# Mutating a minibinder against a Paenibacillus KfrA domain protein

The target is a KfrA N-terminal DNA-binding domain-containing protein from Paenibacillus.

Target sequence: MPYISSKPDILPGHIAMEDAIERLQGAGLMEKDAKYPAQIVRRLISAGEIEGTMPGSKYHGYQVVEESLLKYIAEQSLSRQELLERSKRLESAEMERDEAWKSLKELKKENAKLKRQLAKLDPTSIKAENETKNEERDAE

Starting binder: SPEERKEFRRITDSFIKLGREFRAKQPGDEGAKKFAQAWAMLMKGIQNGDLELAQKARDLMEEYLKEAQ

Predicted starting complex, target first:
Amino acid sequence: MPYISSKPDILPGHIAMEDAIERLQGAGLMEKDAKYPAQIVRRLISAGEIEGTMPGSKYHGYQVVEESLLKYIAEQSLSRQELLERSKRLESAEMERDEAWKSLKELKKENAKLKRQLAKLDPTSIKAENETKNEERDAE
Amino acid sequence: SPEERKEFRRITDSFIKLGREFRAKQPGDEGAKKFAQAWAMLMKGIQNGDLELAQKARDLMEEYLKEAQ
């Protein structure tokens, strides 16, 4: 790659591929040990997620429009943060549901206990001694 | 929060516009450093869901632009 080093032909508003990779990695949007980091950026360009230009003929790779990359990074970081928030809310809701289930279970036990105590005091219930019948409906 | 997401987008769009103008006036290494500092602050705000920090980042970028004019 003998001679390209002398040409800092960075188009206005563009950054080099290596800089784009570094920014994506710094934002956590690309693994620091990604096998094909340039290919990932090319896919983003081809998908229209970011903008890139091949500035010359020959052997110049893509240069990335800096503003488009910054916007992409910010949007992806917002989306990731929102997904983390939703996941946290879902986890909290599941814990609340489990706690409610636990409370319901305890109330069913107490209701069954009270029904047994009441049956001992009510003469009409004395013969219904097999009171272990399904108490779940009463605890509803 | 939908309201926070909207506010983050507003702050980010403003930041990018200001940053573009700033870098046009300060294209050298000093300008790049200032932009990187403000950008890092914005990203930390976004990643932590911290609207106040993101707003401060935008305000810092605006201050840099005023100093460059």

All structures and binding outcomes here come from computation, not measurement.

## R9K + I16A + M43E + I46V

The starting binder is the first template, the best design so far. Its Arg9 forms a salt bridge with target Glu75, Ile16 packs against Glu67, Leu70 and Lys71, Met43 against Ile73, and Ile46 against Ala74, Ser77 and Leu78. How does mutating all four compare?

Result: Predicted affinity is far lower, and no reliable complex emerges. Shrinking both isoleucines and charging position 43 may undo the hydrophobic packing, though no mutation can be singled out.

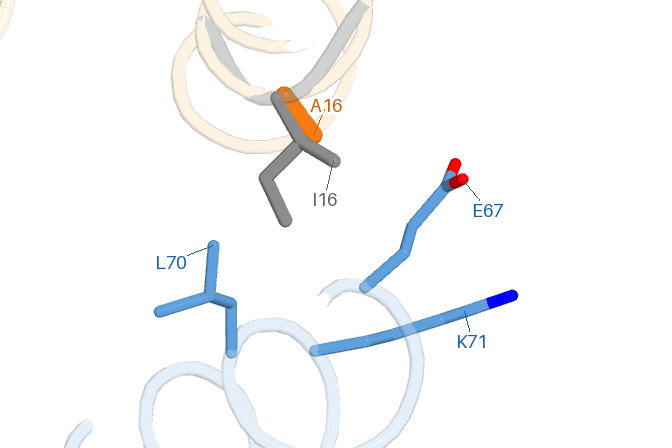
I16A overlaid on the template's pose near Glu67, Leu70 and Lys71, with the old side chain gray, the new orange and target residues blue. Each close-up shows one of several predicted models, with close polar atoms joined by dashes; the description keeps to bonds found in a majority of the models.

## R9E

What follows from reversing the charge of binder Arg9, the helix 1 partner of target Glu75?

Result: The variant ranks far worse, with no dependable placement on the target. Repulsion between the two glutamates is the likely cause.

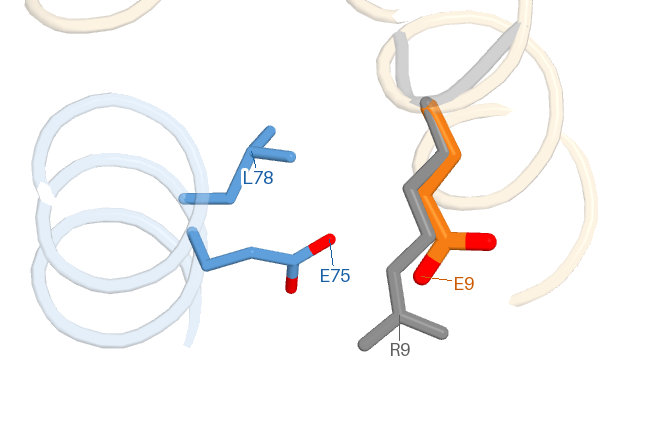
R9E overlaid on the template's pose near target Glu75 and Leu78.

## F8Y + R9Q + R20Y + I46L

Binder Phe8 and Ile46 both touch target Leu78, while Arg9 and Arg20 pair with Glu75 and Glu67. How does this combination fare?

Result: It comes out far behind in the prediction, its binding mode unresolved. Removing two salt bridges while reshaping the packing around Leu78 may be too much at once.

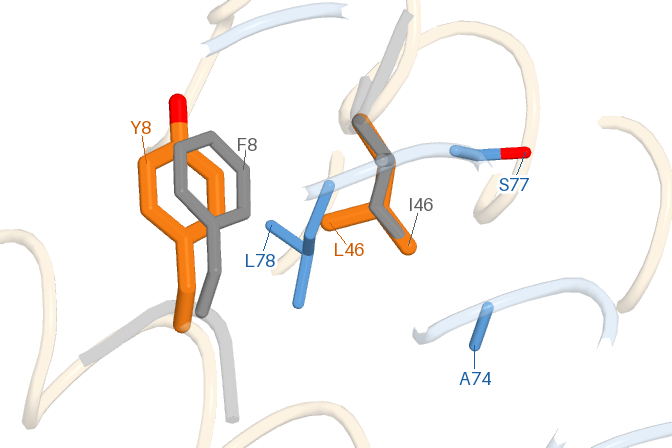
I46L and F8Y overlaid on the template's pose near target Ala74, Ser77 and Leu78.

## F8I

The ring of binder Phe8 rests on target Leu78. What does a branched aliphatic side chain do here?

Result: Predicted affinity is lower. Ile8 only grazes Leu78, suggesting it lacks the ring's reach. Binder Arg9 now packs on Leu78, and Arg5 trades its hydrogen bond to Ser79 for a salt bridge with Glu85.

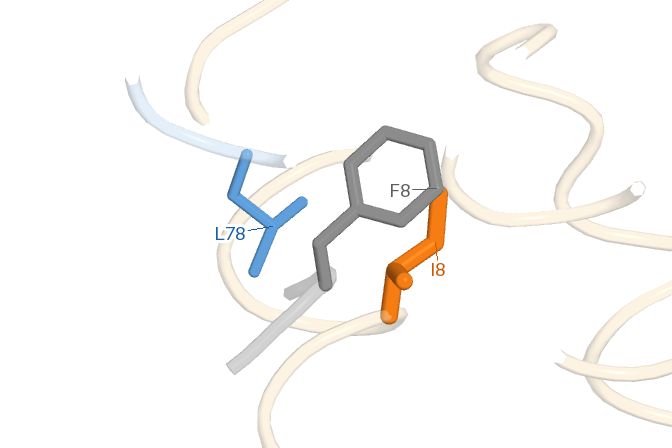
F8I beside target Leu78.

## R20F

Binder Arg20, on helix 1, forms a salt bridge with target Glu67. What if an aromatic ring replaces it?

Result: The variant ranks better and becomes the template. Phe20 packs against Glu66, Glu67 and Leu70, and binder Arg23 gains a salt bridge with Glu66. These gains apparently outweigh losing the old charge pair and the packing of binder Trp39 on Ile73.

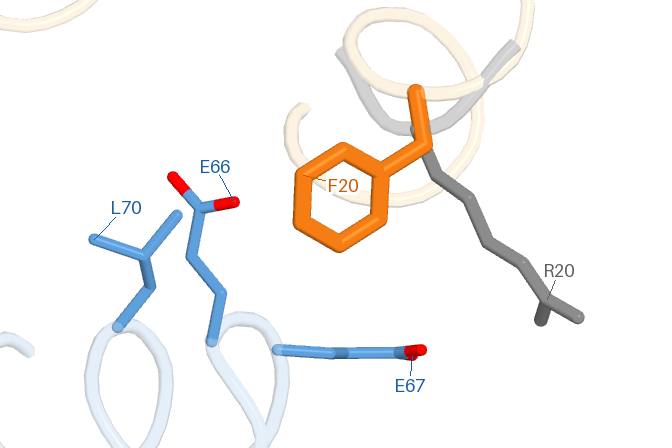
R20F beside target Glu66, Glu67 and Leu70.

## R5A + F8L + R9N + F35Y

Binder Arg5 pairs with target Glu75 and Glu82 and contacts Leu78 and Ser79. Arg9 also pairs with Glu75, Phe8 lies on Leu78, and Phe35 on Leu70. What is the effect of changing all four?

Result: The set is predicted to be severely damaging, leaving no trustworthy complex. Stripping both positive charges from an acidic patch is one plausible reason.

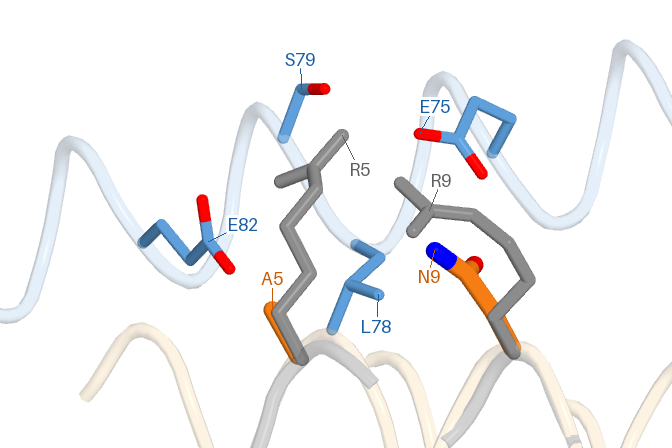
R5A and R9N overlaid on the template's pose near target Glu75, Leu78, Ser79 and Glu82.

## T12I

In the current template, binder Thr12 only brushes target Ala74. How does isoleucine compare?

Result: It comes out ahead in the prediction and joins the template. Ile12 packs against Ala74, probably filling the space with a larger, nonpolar side chain of similar branching. Binder Arg5 loses its salt bridge with Glu75.

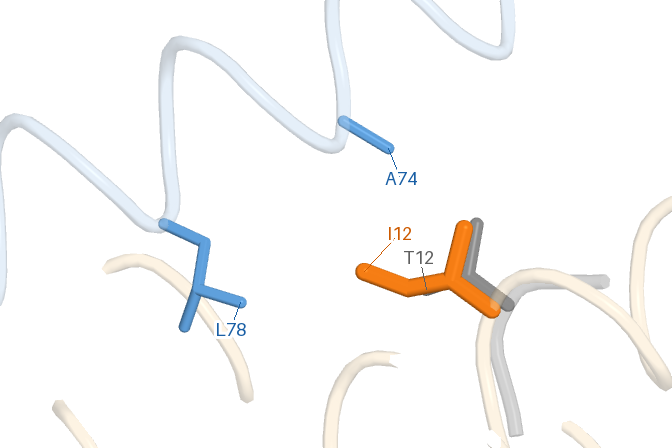
T12I beside target Ala74 and Leu78.

## F35K

Binder Phe35, on helix 2, packs against target Leu70. What happens with lysine there?

Result: The variant ranks worse. Lys35 pairs with Glu66 and binder Trp39 regains Ile73, but Arg23 loses Glu66, and Phe20 no longer packs on Leu70. The change seems to swap one salt bridge for another while uncovering a hydrophobic residue.

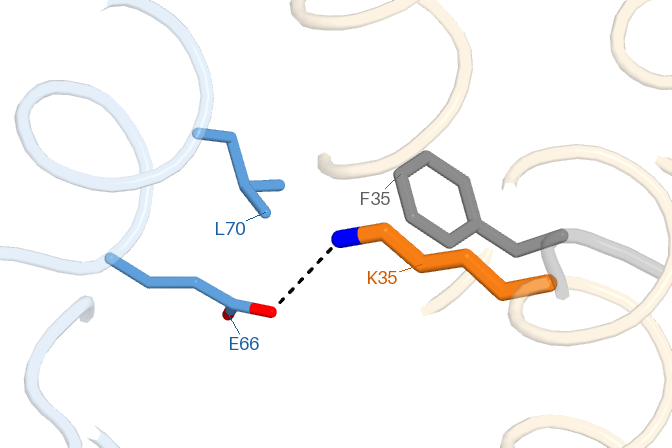
F35K beside target Glu66 and Leu70.

## F20H + M43A + I46Y + G49L

Binder Phe20 covers target Glu66, Glu67 and Leu70, Met43 touches Ile73, Ile46 sits on Ala74, Ser77 and Leu78, and loop residue Gly49 skims Gln81. Where does this variant rank?

Result: It ranks far worse, and its position on the target is uncertain. Ala43 could leave a gap and Tyr46 could crowd the target helix, but neither is tested alone.

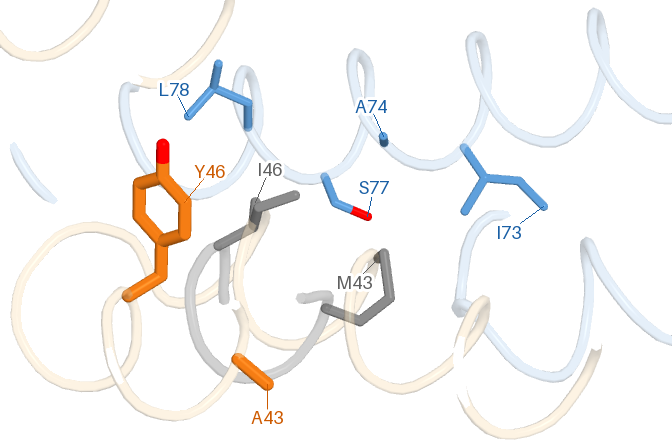
I46Y and M43A overlaid on the template's pose near target Ile73, Ala74, Ser77 and Leu78.

## R9K + F20K + A38L + Q47N

Binder Arg9 pairs with target Glu75, and Phe20 packs on Glu66, Glu67 and Leu70. On helix 2, Ala38 has no steady target contact and Gln47 grazes Gln81. What do these mutations do together?

Result: They are predicted to be advantageous, and all four enter the template. Lys20 forms a salt bridge with Glu67. Lys9 only brushes Glu75 and Leu78, Asn47 lightly touches Ser77, Arg80 and Gln81, and Leu38 makes no lasting target contact. Elsewhere in the binder, Asp13 pairs with Lys71 and Met43 packs on Ala74, while Arg23 loses Glu66. With both gains and losses, the contacts do not reveal which mutation helps.

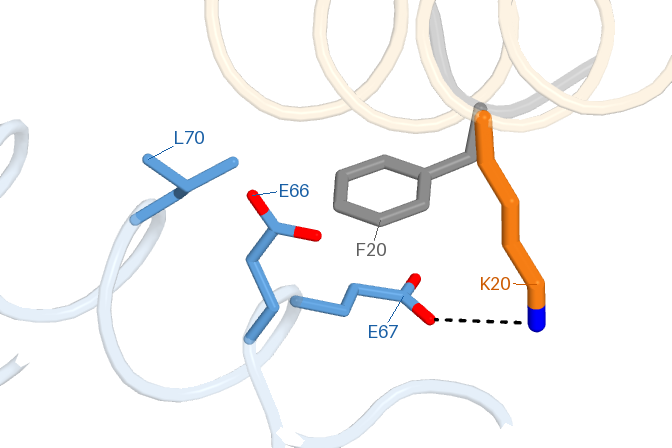
F20K beside target Glu66, Glu67 and Leu70.

## I12P

Binder Ile12 packs on target Ala74 from the middle of helix 1. How does proline fare here?

Result: Predicted affinity drops far below the template's, with no credible docked structure. Proline cannot donate a backbone hydrogen bond and probably distorts the helix.

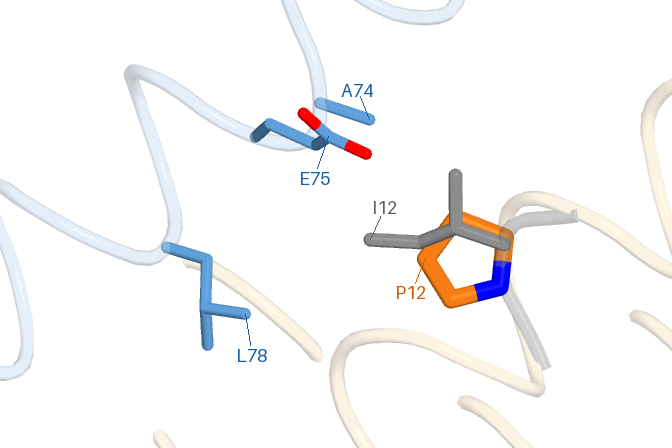
I12P overlaid on the template's pose near target Ala74, Glu75 and Leu78.

## R5P + F8M + M43R + G49A

Binder Arg5 pairs with target Glu82, Phe8 packs on Leu78 and Met43 on Ala74, and Gly49 lies at the edge of Gln81. What comes of replacing them?

Result: The variant falls far behind in the prediction and has no well-defined complex. The lost salt bridge, a helical proline or a charge against Ala74 could each contribute.

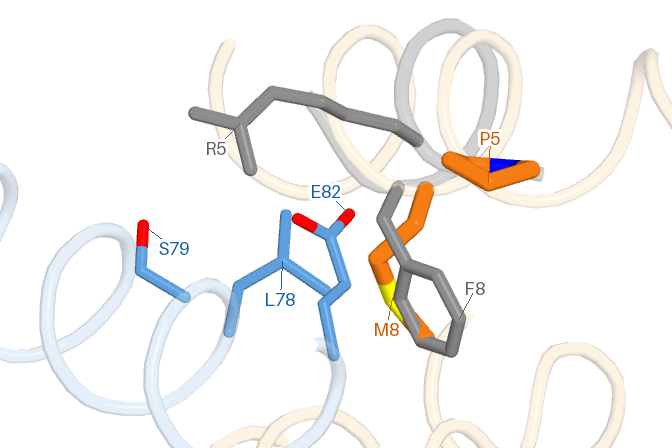
R5P and F8M overlaid on the template's pose near target Leu78, Ser79 and Glu82.

## I16R

Binder Ile16 nestles among target Glu67, Leu70 and Lys71. What does arginine do in that setting?

Result: It is predicted to be highly damaging, and the binder cannot be placed reliably. Although Glu67 offers an opposite charge, arginine probably fits poorly against Leu70 and may repel Lys71.

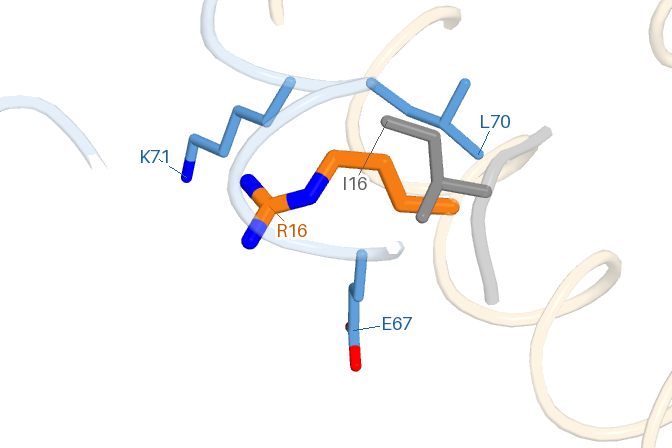
I16R overlaid on the template's pose near target Glu67, Leu70 and Lys71.

## F8L + K9V + I16N + W39F

Binder Phe8 packs on target Leu78, Lys9 grazes Glu75 and Leu78, Ile16 meets Glu67, Leu70 and Lys71, and Trp39 covers Leu70 and Ile73. How does this set compare?

Result: It ranks far worse, without a convincing binding mode. Smaller side chains at 8 and 39 and a polar one at 16 may jointly erode the hydrophobic contact.

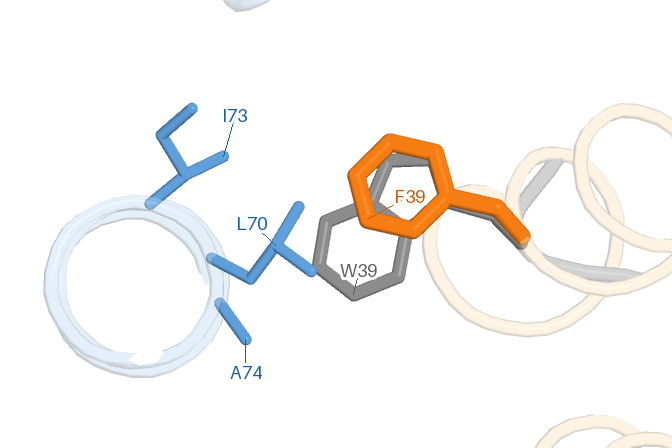
W39F overlaid on the template's pose near target Leu70, Ile73 and Ala74.

## D13S

Binder Asp13 pairs with target Lys71 but also lies near the like-charged Glu75. What does neutral serine change?

Result: The mutation is predicted to be tolerated, ranking about level, and the template keeps Asp13. Ser13 has no steady target contact, so the lost attraction and relieved repulsion may cancel.

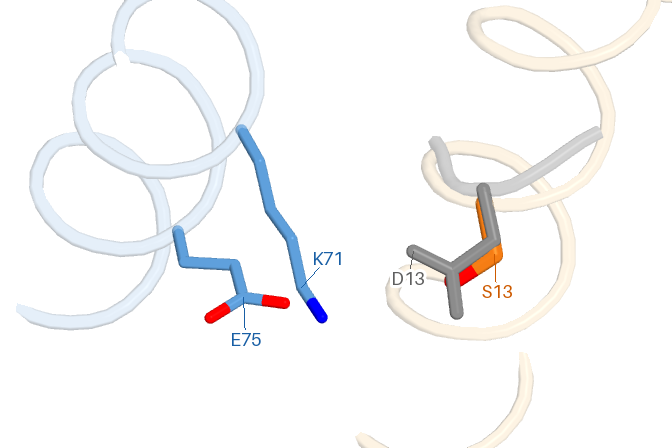
D13S beside target Lys71 and Glu75.

## K9A + D13Q + N47E + N48K

Binder Asp13 pairs with target Lys71. The other contacts are light: Lys9 with Glu75 and Leu78, Asn47 with Ser77, Arg80 and Gln81, and Asn48 with Gln81. What is the combined effect?

Result: Predicted affinity is far lower. Ala9 just reaches Leu78 and Glu47 just reaches Gln81, while Gln13 and Lys48 make no steady target contact. Losing the positive charge near Glu75 may matter, but these modest contact changes do not explain so large a drop.

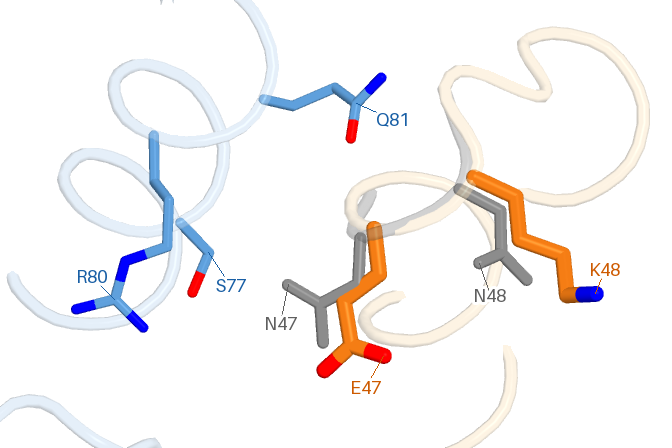
N47E and N48K beside target Ser77, Arg80 and Gln81.

## I12Y

Binder Ile12 sits against target Ala74. How does tyrosine compare there?

Result: The variant ranks far worse and yields no reliable complex. The ring is probably too bulky for a space that suits isoleucine.

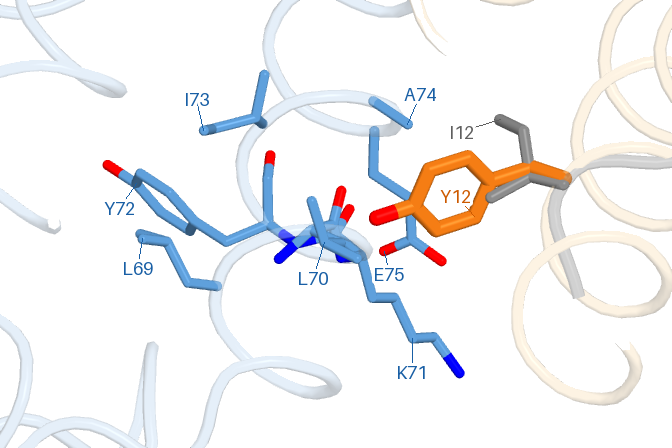
I12Y overlaid on the template's pose near target Leu69 through Glu75.

## The final design and what the target favors

The best design carries R9K + T12I + R20K + A38L + Q47N. It ranks far better than the starting binder, and its interface is predicted with confidence.

Final binder: SPEERKEFKRIIDSFIKLGKEFRAKQPGDEGAKKFAQLWAMLMKGINNGDLELAQKARDLMEEYLKEAQ

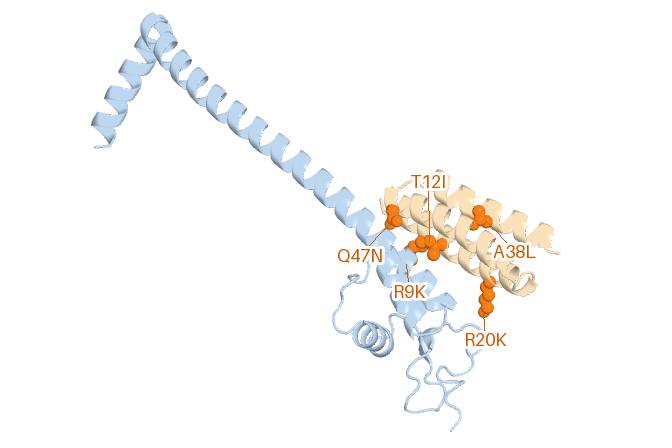
The final complex, with the target pale blue, the binder pale orange and side chains that differ from the start as orange spheres.

The predictions favor a hydrophobic binder face against target Leu70, Ile73, Ala74 and Leu78. On helix 1, that means phenylalanine at 8 and isoleucine at 12 and 16. On helix 2, Phe35 ranks above lysine, while Trp39, Met43 and Ile46 complete the packing, although these three are changed only in combinations.

Around that face, the predictions favor positive charges near the target's glutamates: Arg5 at Glu82, arginine or lysine at 9 near Glu75, and Lys20 at Glu67. Position 20 also accepts phenylalanine, and the Asp13 salt bridge appears dispensable. They disfavor a negative charge at 9, a charge at 16 or 35, isoleucine at 8, and proline or a bulky ring at 12.